Scientist: The target is an Imm33 domain-containing immunity protein from Paenibacillus, and the binder is a nanobody, both numbered sequentially.

Target: MLNYQNKKKYFLSADQIVQFIDSNEGCIASDRITVDGCKVGFMYREEVSGSPYPDSGWRFMAGDENEEYMDNADNHAIYLVNTICNYDPDIIPFLHSPPGTAFIRNERGALVLDKEWEEPDE

Starting nanobody: EVQLVESGGGLVQPGGSLRLSCTASGMISNILFFGWYRQAPGNQRELAATIDKNGTLKYADSVKGRFTISRDKNTVYLQMNSLKPEDTAVYYCHLVQDYKHQPISIYWGQGTQVTVSS

Structure prediction before any mutation:
Amino acid sequence: MLNYQNKKKYFLSADQIVQFIDSNEGCIASDRITVDGCKVGFMYREEVSGSPYPDSGWRFMAGDENEEYMDNADNHAIYLVNTICNYDPDIIPFLHSPPGTAFIRNERGALVLDKEWEEPDE
Amino acid sequence: EVQLVESGGGLVQPGGSLRLSCTASGMISNILFFGWYRQAPGNQRELAATIDKNGTLKYADSVKGRFTISRDKNTVYLQMNSLKPEDTAVYYCHLVQDYKHQPISIYWGQGTQVTVSS
Repeated sequence: MLNYQNKKKYFLSADQIVQFIDSNEGCIASDRITVDGCKVGFMYREEVSGSPYPDSGWRFMAGDENEEYMDNADNHAIYLVNTICNYDPDIIPFLHSPPGTAFIRNERGALVLDKEWEEPDE
Repeated sequence: EVQLVESGGGLVQPGGSLRLSCTASGMISNILFFGWYRQAPGNQRELAATIDKNGTLKYADSVKGRFTISRDKNTVYLQMNSLKPEDTAVYYCHLVQDYKHQPISIYWGQGTQVTVSS
């Protein structure tokens, strides 16, 4: 029964995923994007080392996740970056940005550099 | 679902050798990483050796030249030579895959104890 409790119904099916980028790097994305079908509203790239998967450092959110949602690991998963490109191709021009950068979707619908972003201490 | 079955651990004197093996079974597809992590008491789990989908090998600096990783389909091996007391740890088989464009899944074996003691 535990396997059924962890099974999510994704907004895109496997046969809808096409190759947008020639990369096998992974990322973390919120269920707001992959389960609920929202566009990326906030994305940041953190420095990584020693990750147990081929981690790009990219983290993707819809931007409407409250703190409780963000703190629940079950509301997120690890994906290929290419998979998230299928959910929102607007991220593609920014994927080369170095670790330590963040982008936020403005009121006009464009992803723009968030110059004031700092990764929270934990 | 993927299951990882490890074998080959044990007690060995310094300078000795052990060979670990791990076989993956179940719903296996696009394996991205397949290898071994280790955890000594009181320490964080750390990479020992891994092989990626392209066949590229990566070793922790502390084991380079003494450990050799190899892969045959769904089985990964770790040949551990010139063992030292600091190699004493639980060794965990580790597999990362992208199964049919669902989330990347990370799997861990149950761990096998390696003890290097005189």

Where does it sit?

Colleague: Mainly on the target's A77–L80 strand and P52–P54 loop. All structures and outcomes here are model predictions, so experiments might show something different.

Scientist: What do H101F, P103L and I106L do in the nanobody's CDR3?

Colleague: That design is far less likely to bind, by the model, and has no reliable pose. Originally, H101 meets target I17, P103 meets Y10, A77 and Y79, and I106 meets P52 and Y53. Losing proline's rigidity may hurt, but no mutation is isolated.

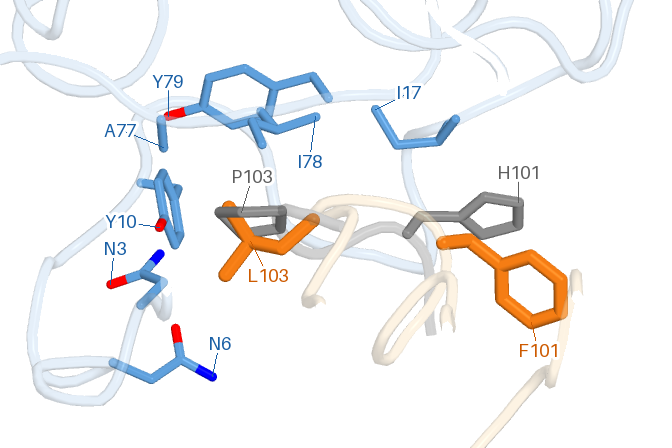
P103L and H101F near target Y10, I17 and Y79, with old side chains gray, new ones orange and target residues blue. These views use one predicted model apiece and draw its polar contacts as dashes; the text goes by what most predictions agree on, which may be fewer bonds.

Scientist: What about D98L, P103Y and I104V?

Colleague: Binding is less likely, by the model, and the pose is uncertain. D98 normally touches target L80, while I104 lies along target I78–L80, hydrogen-bonding to I78 backbone to backbone. Valine could keep that bond but would fill less space.

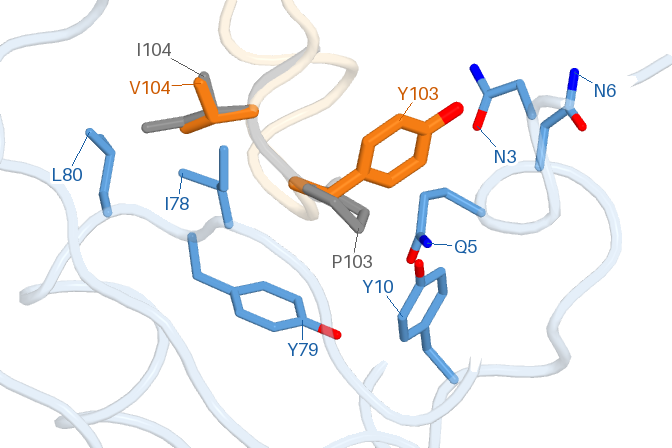
P103Y and I104V near target Y10, I78 and Y79.

Scientist: And K53R in CDR2, with I104F?

Colleague: The model makes binding much less likely, with no dependable placement. K53 starts against target N24. Both replacements are bulkier, and phenylalanine may crowd the target strand.

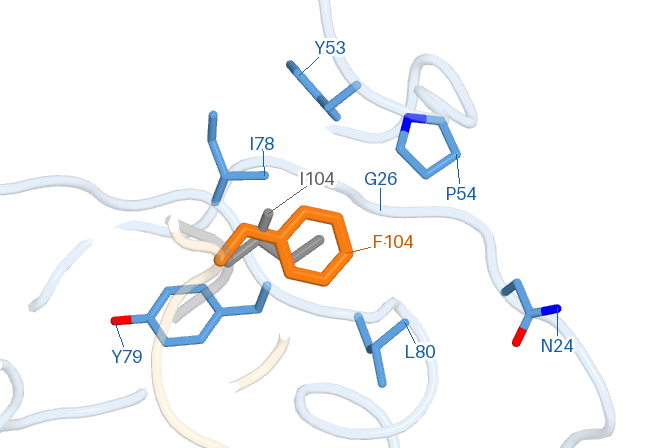
I104F near target Y53, I78 and L80.

Scientist: K53H with V96M?

Colleague: Again, far less likely to bind, by the model. These alter the contacts with target N24 and, from CDR3, Y53. Without a credible pose, the cause stays open.

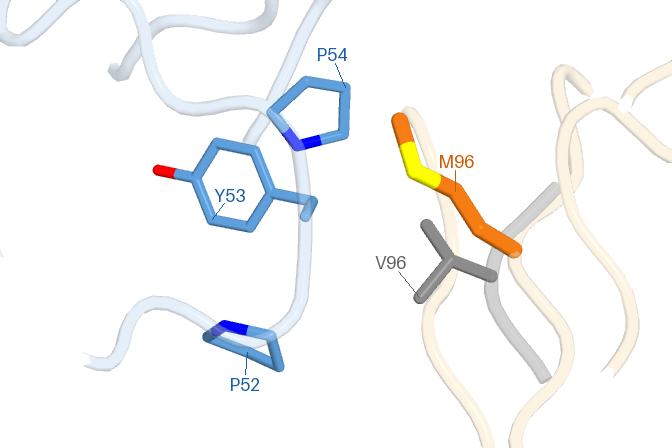
V96M near target P52, Y53 and P54.

Scientist: How about H94D, P103L and I104L?

Colleague: The predicted chance of binding falls sharply, and no pose is convincing. H94 hydrogen-bonds to the backbone of target P52. Aspartate normally cannot donate such a bond, though the leucines also alter residues lying against the strand.

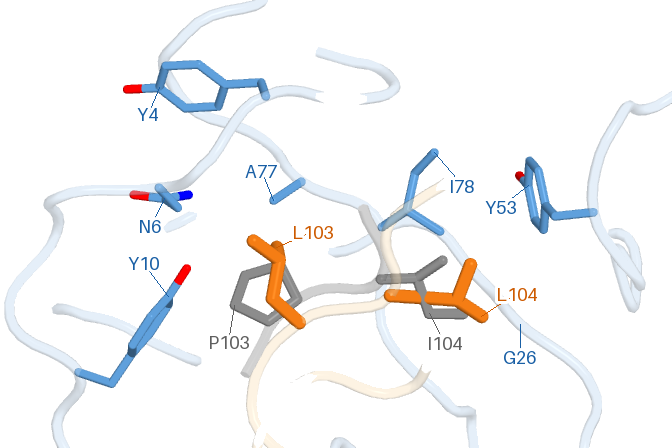
I104L and P103L near target Y10, A77 and I78.

Scientist: What happens with F33V in CDR1, plus K100P and H101F?

Colleague: This design is far more likely to bind, by the model, and becomes the running best. The pose shifts. Where histidine met only target I17, F101 reaches L12, S13, A14, Q16, I17, N86 and Y87, with a backbone hydrogen bond to Y87. P100 grazes target A14 and I17, and V33 keeps P54. Filling that partly hydrophobic pocket may help, but the credit is shared.

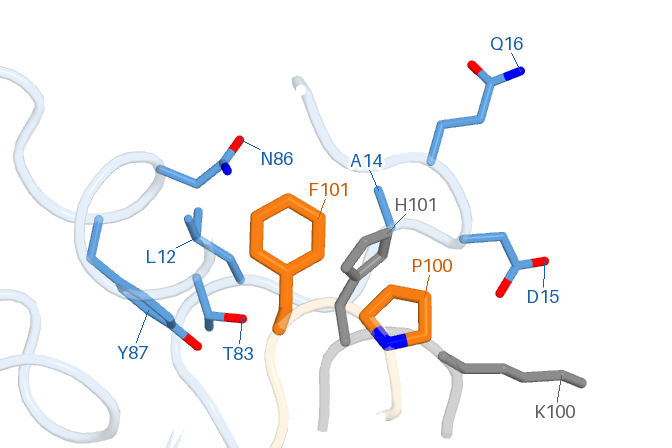
H101F and K100P near target A14, N86 and Y87, with the old binder laid onto the new pose.

Scientist: From there, F101I and I106L?

Colleague: Binding becomes more likely, by the model, so both carry forward. I101 touches just target L12, S13 and I17, and L106 trades Y53 for P52. However, binder L32 gains target N24 and P54, and P100's backbone hydrogen-bonds to target T83. Better overall seating may outweigh the reduced pocket contact.

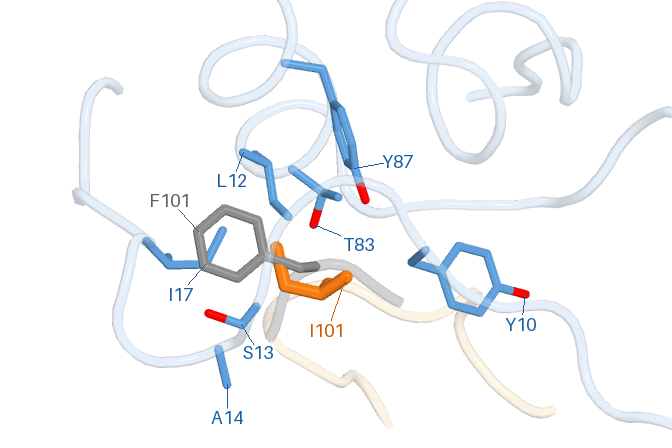
F101I near target L12, S13 and I17.

Scientist: What about Q97D, I101F and P103L?

Colleague: The model rates it less likely to bind than the running best. F101 now meets target A14 and bonds to T83 through the backbone. L103 keeps target Y79 but swaps Y10 and A77 for Q5, and binder L32 and K53 lose target N24. Position 97 makes no lasting contact either way.

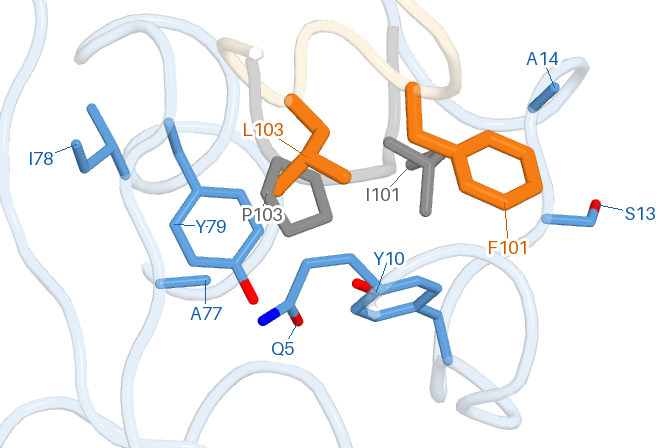
I101F and P103L near target Q5, A14 and Y79.

Scientist: And L32A, P103E and I104E?

Colleague: Far less likely to bind, by the model, with no trustworthy pose. Alanine shortens the side chain touching target N24 and P54. The glutamates put charge against the target's largely hydrophobic Y10, Y53 and strand, where shedding water is probably costly.

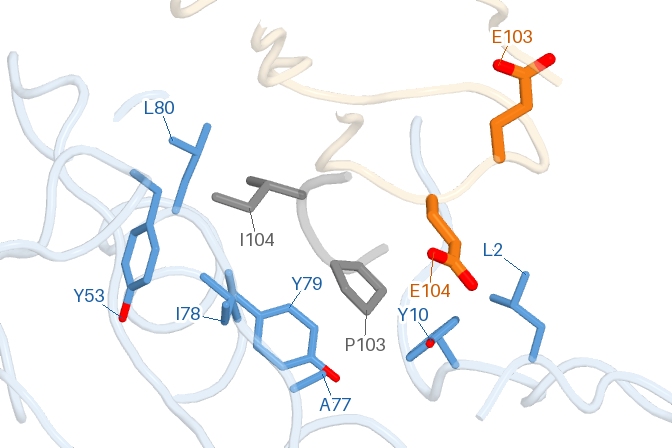
P103E and I104E near target Y10, Y53 and I78, with the variant laid onto the earlier pose.

Scientist: N54Y in CDR2, with V96A and P100G?

Colleague: Predicted binding is less likely. Y54 gains a hydrogen bond to target N24 and A96 rests on target Y53, but G100 loses proline's contacts with target A14, I17 and T83. Glycine's flexibility may loosen the loop.

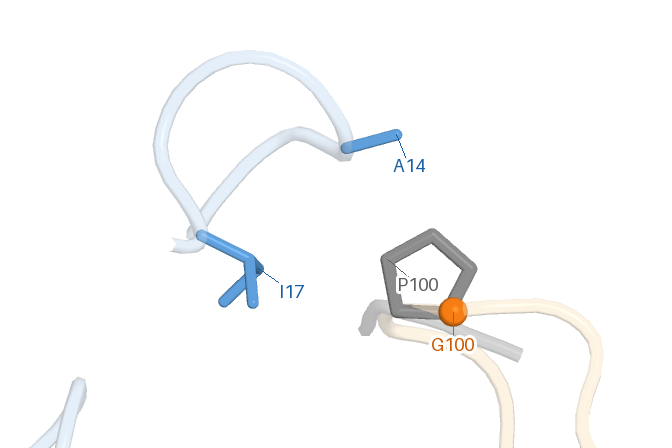
P100G near target A14 and I17.

Scientist: What if P100K and I101H restore the starting residues?

Colleague: It is about as likely to bind, by the model, and the running best stays. K100 only brushes target A14, and H101 meets A14 and I17. The thinner contacts don't explain the tie, which suggests that the retained F33V and I106L account for much of the progress.

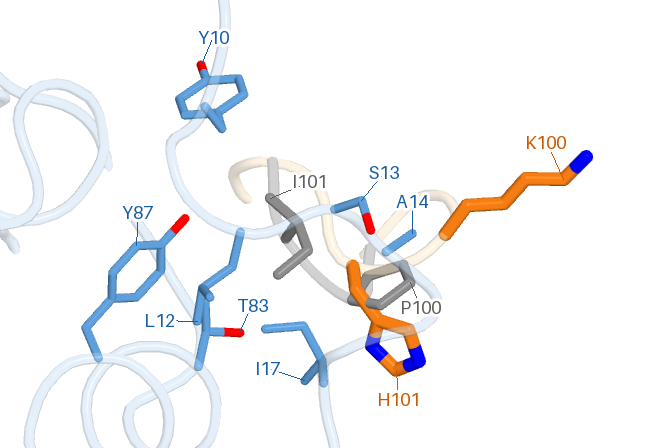
I101H and P100K near target A14 and I17.

Scientist: And I101F with P103L, leaving Q97 alone?

Colleague: Still less likely to bind, by the model, so the pair hurts even without Q97D. F101 meets target S13, A14 and I17, and L103 loses target A77. Binder Q102 gains target L12, Y79 and T83, but binder L32 and K53 again leave target N24.

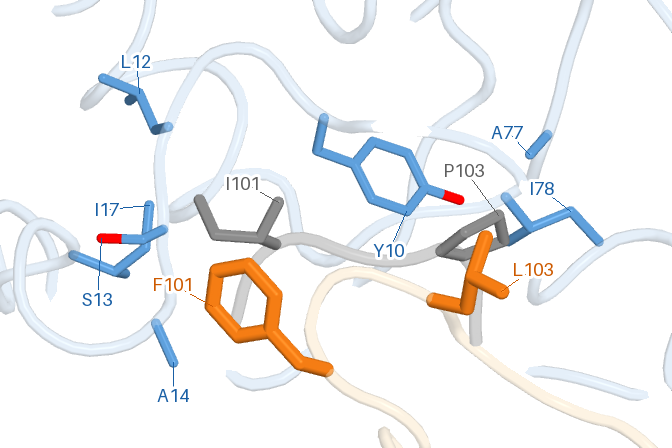
I101F and P103L near target A14, I17 and A77, with the old binder laid onto the new pose.

Scientist: How do L32S, V33L and L106V fare?

Colleague: The model finds binding less likely. S32 loses target N24 and P54, L33 only skims P54, and V106 keeps P52. Weaker hydrophobic packing from CDR1 is a plausible cause.

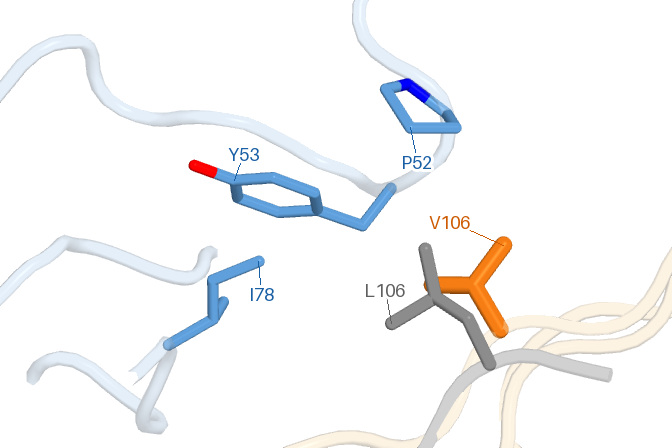
L106V near target P52 and Y53.

Scientist: N54D, D98A and P103A?

Colleague: The predicted likelihood is essentially unchanged, so none is kept. In a shifted pose, D54 grazes target N24, A98 keeps L80, and A103 meets N6 and Y79. New contacts with target M1 and Y4 may offset P100 leaving A14 and I17. Proline at 103 seems replaceable here.

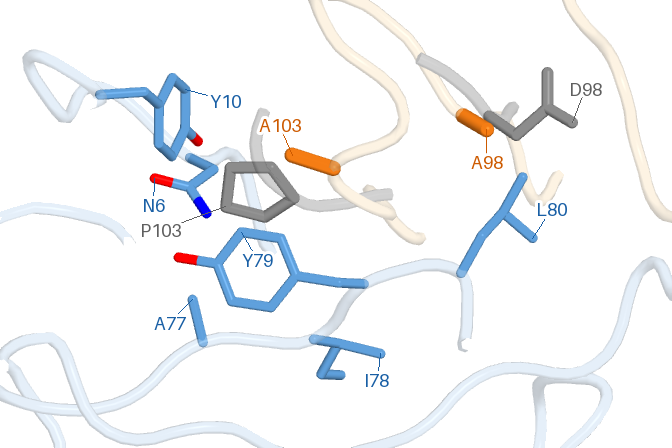
P103A and D98A near target N6, Y79 and L80.

Scientist: What about N54D with V96I and I101M?

Colleague: More likely to bind, by the model, making it the running best. D54 now hydrogen-bonds to target N24, and I96 firms up a faint contact with Y53. M101 keeps target L12, S13 and I17 and adds A14, Q16, N86 and Y87, including the backbone bond to Y87. Flexible methionine may fit the pocket well, though the mutations act together and P100 loses its bond to target T83.

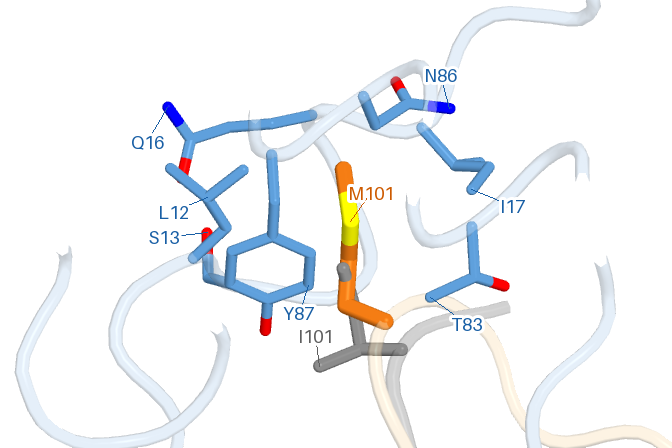
I101M near target L12, I17 and Y87.

Scientist: And D98V, Y99D and M101F?

Colleague: That is much less likely to bind, by the model. F101 touches only target Y10 and A14, and P100 loses A14 and I17. V98 keeps target L80, while position 99 has no stable contact before or after. Phenylalanine filled this pocket earlier, so its fit probably depends on the surrounding residues.

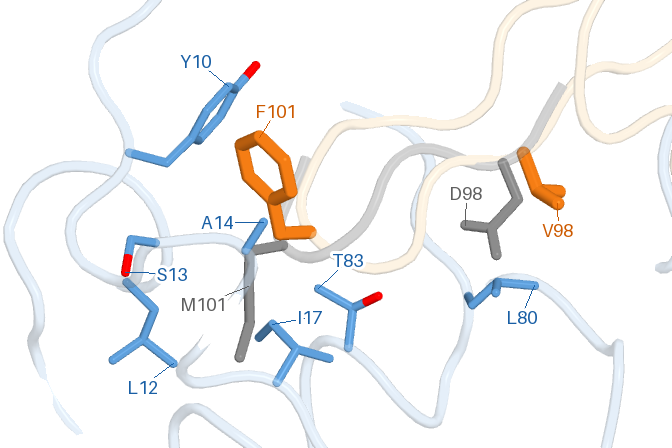
M101F and D98V near target Y10, A14 and L80.

Scientist: Which design is best overall?

Colleague: The one carrying F33V, N54D, V96I, K100P, H101M and I106L. By the model, it is far more likely to bind than the start, with a confidently predicted interface.

Final nanobody: EVQLVESGGGLVQPGGSLRLSCTASGMISNILVFGWYRQAPGNQRELAATIDKDGTLKYADSVKGRFTISRDKNTVYLQMNSLKPEDTAVYYCHLIQDYPMQPISLYWGQGTQVTVSS

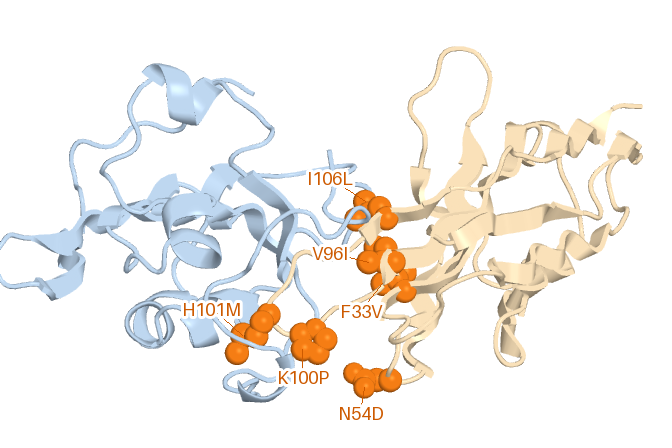
The final complex, with the target pale blue, the binder pale orange and side chains that differ from the start as orange spheres.

Scientist: So what does this target want?

Colleague: The predictions favor a CDR3 with I104 paired to target I78, P103 against target Y10 and Y79, and P100 and M101 at the pocket around target A14, I17 and Y87, though lysine and histidine there held level in one design. Around the target's P52–P54 loop, they favor aliphatic side chains at binder 33, 96 and 106, plus H94's hydrogen bond. Binder L32 and D54 engage target N24.

They disfavor designs with bulky residues at 103, any tested replacement of I104, small residues at 32, or glycine at 100, and phenylalanine at 101 is unreliable. Since every design combines mutations, these preferences are inferences.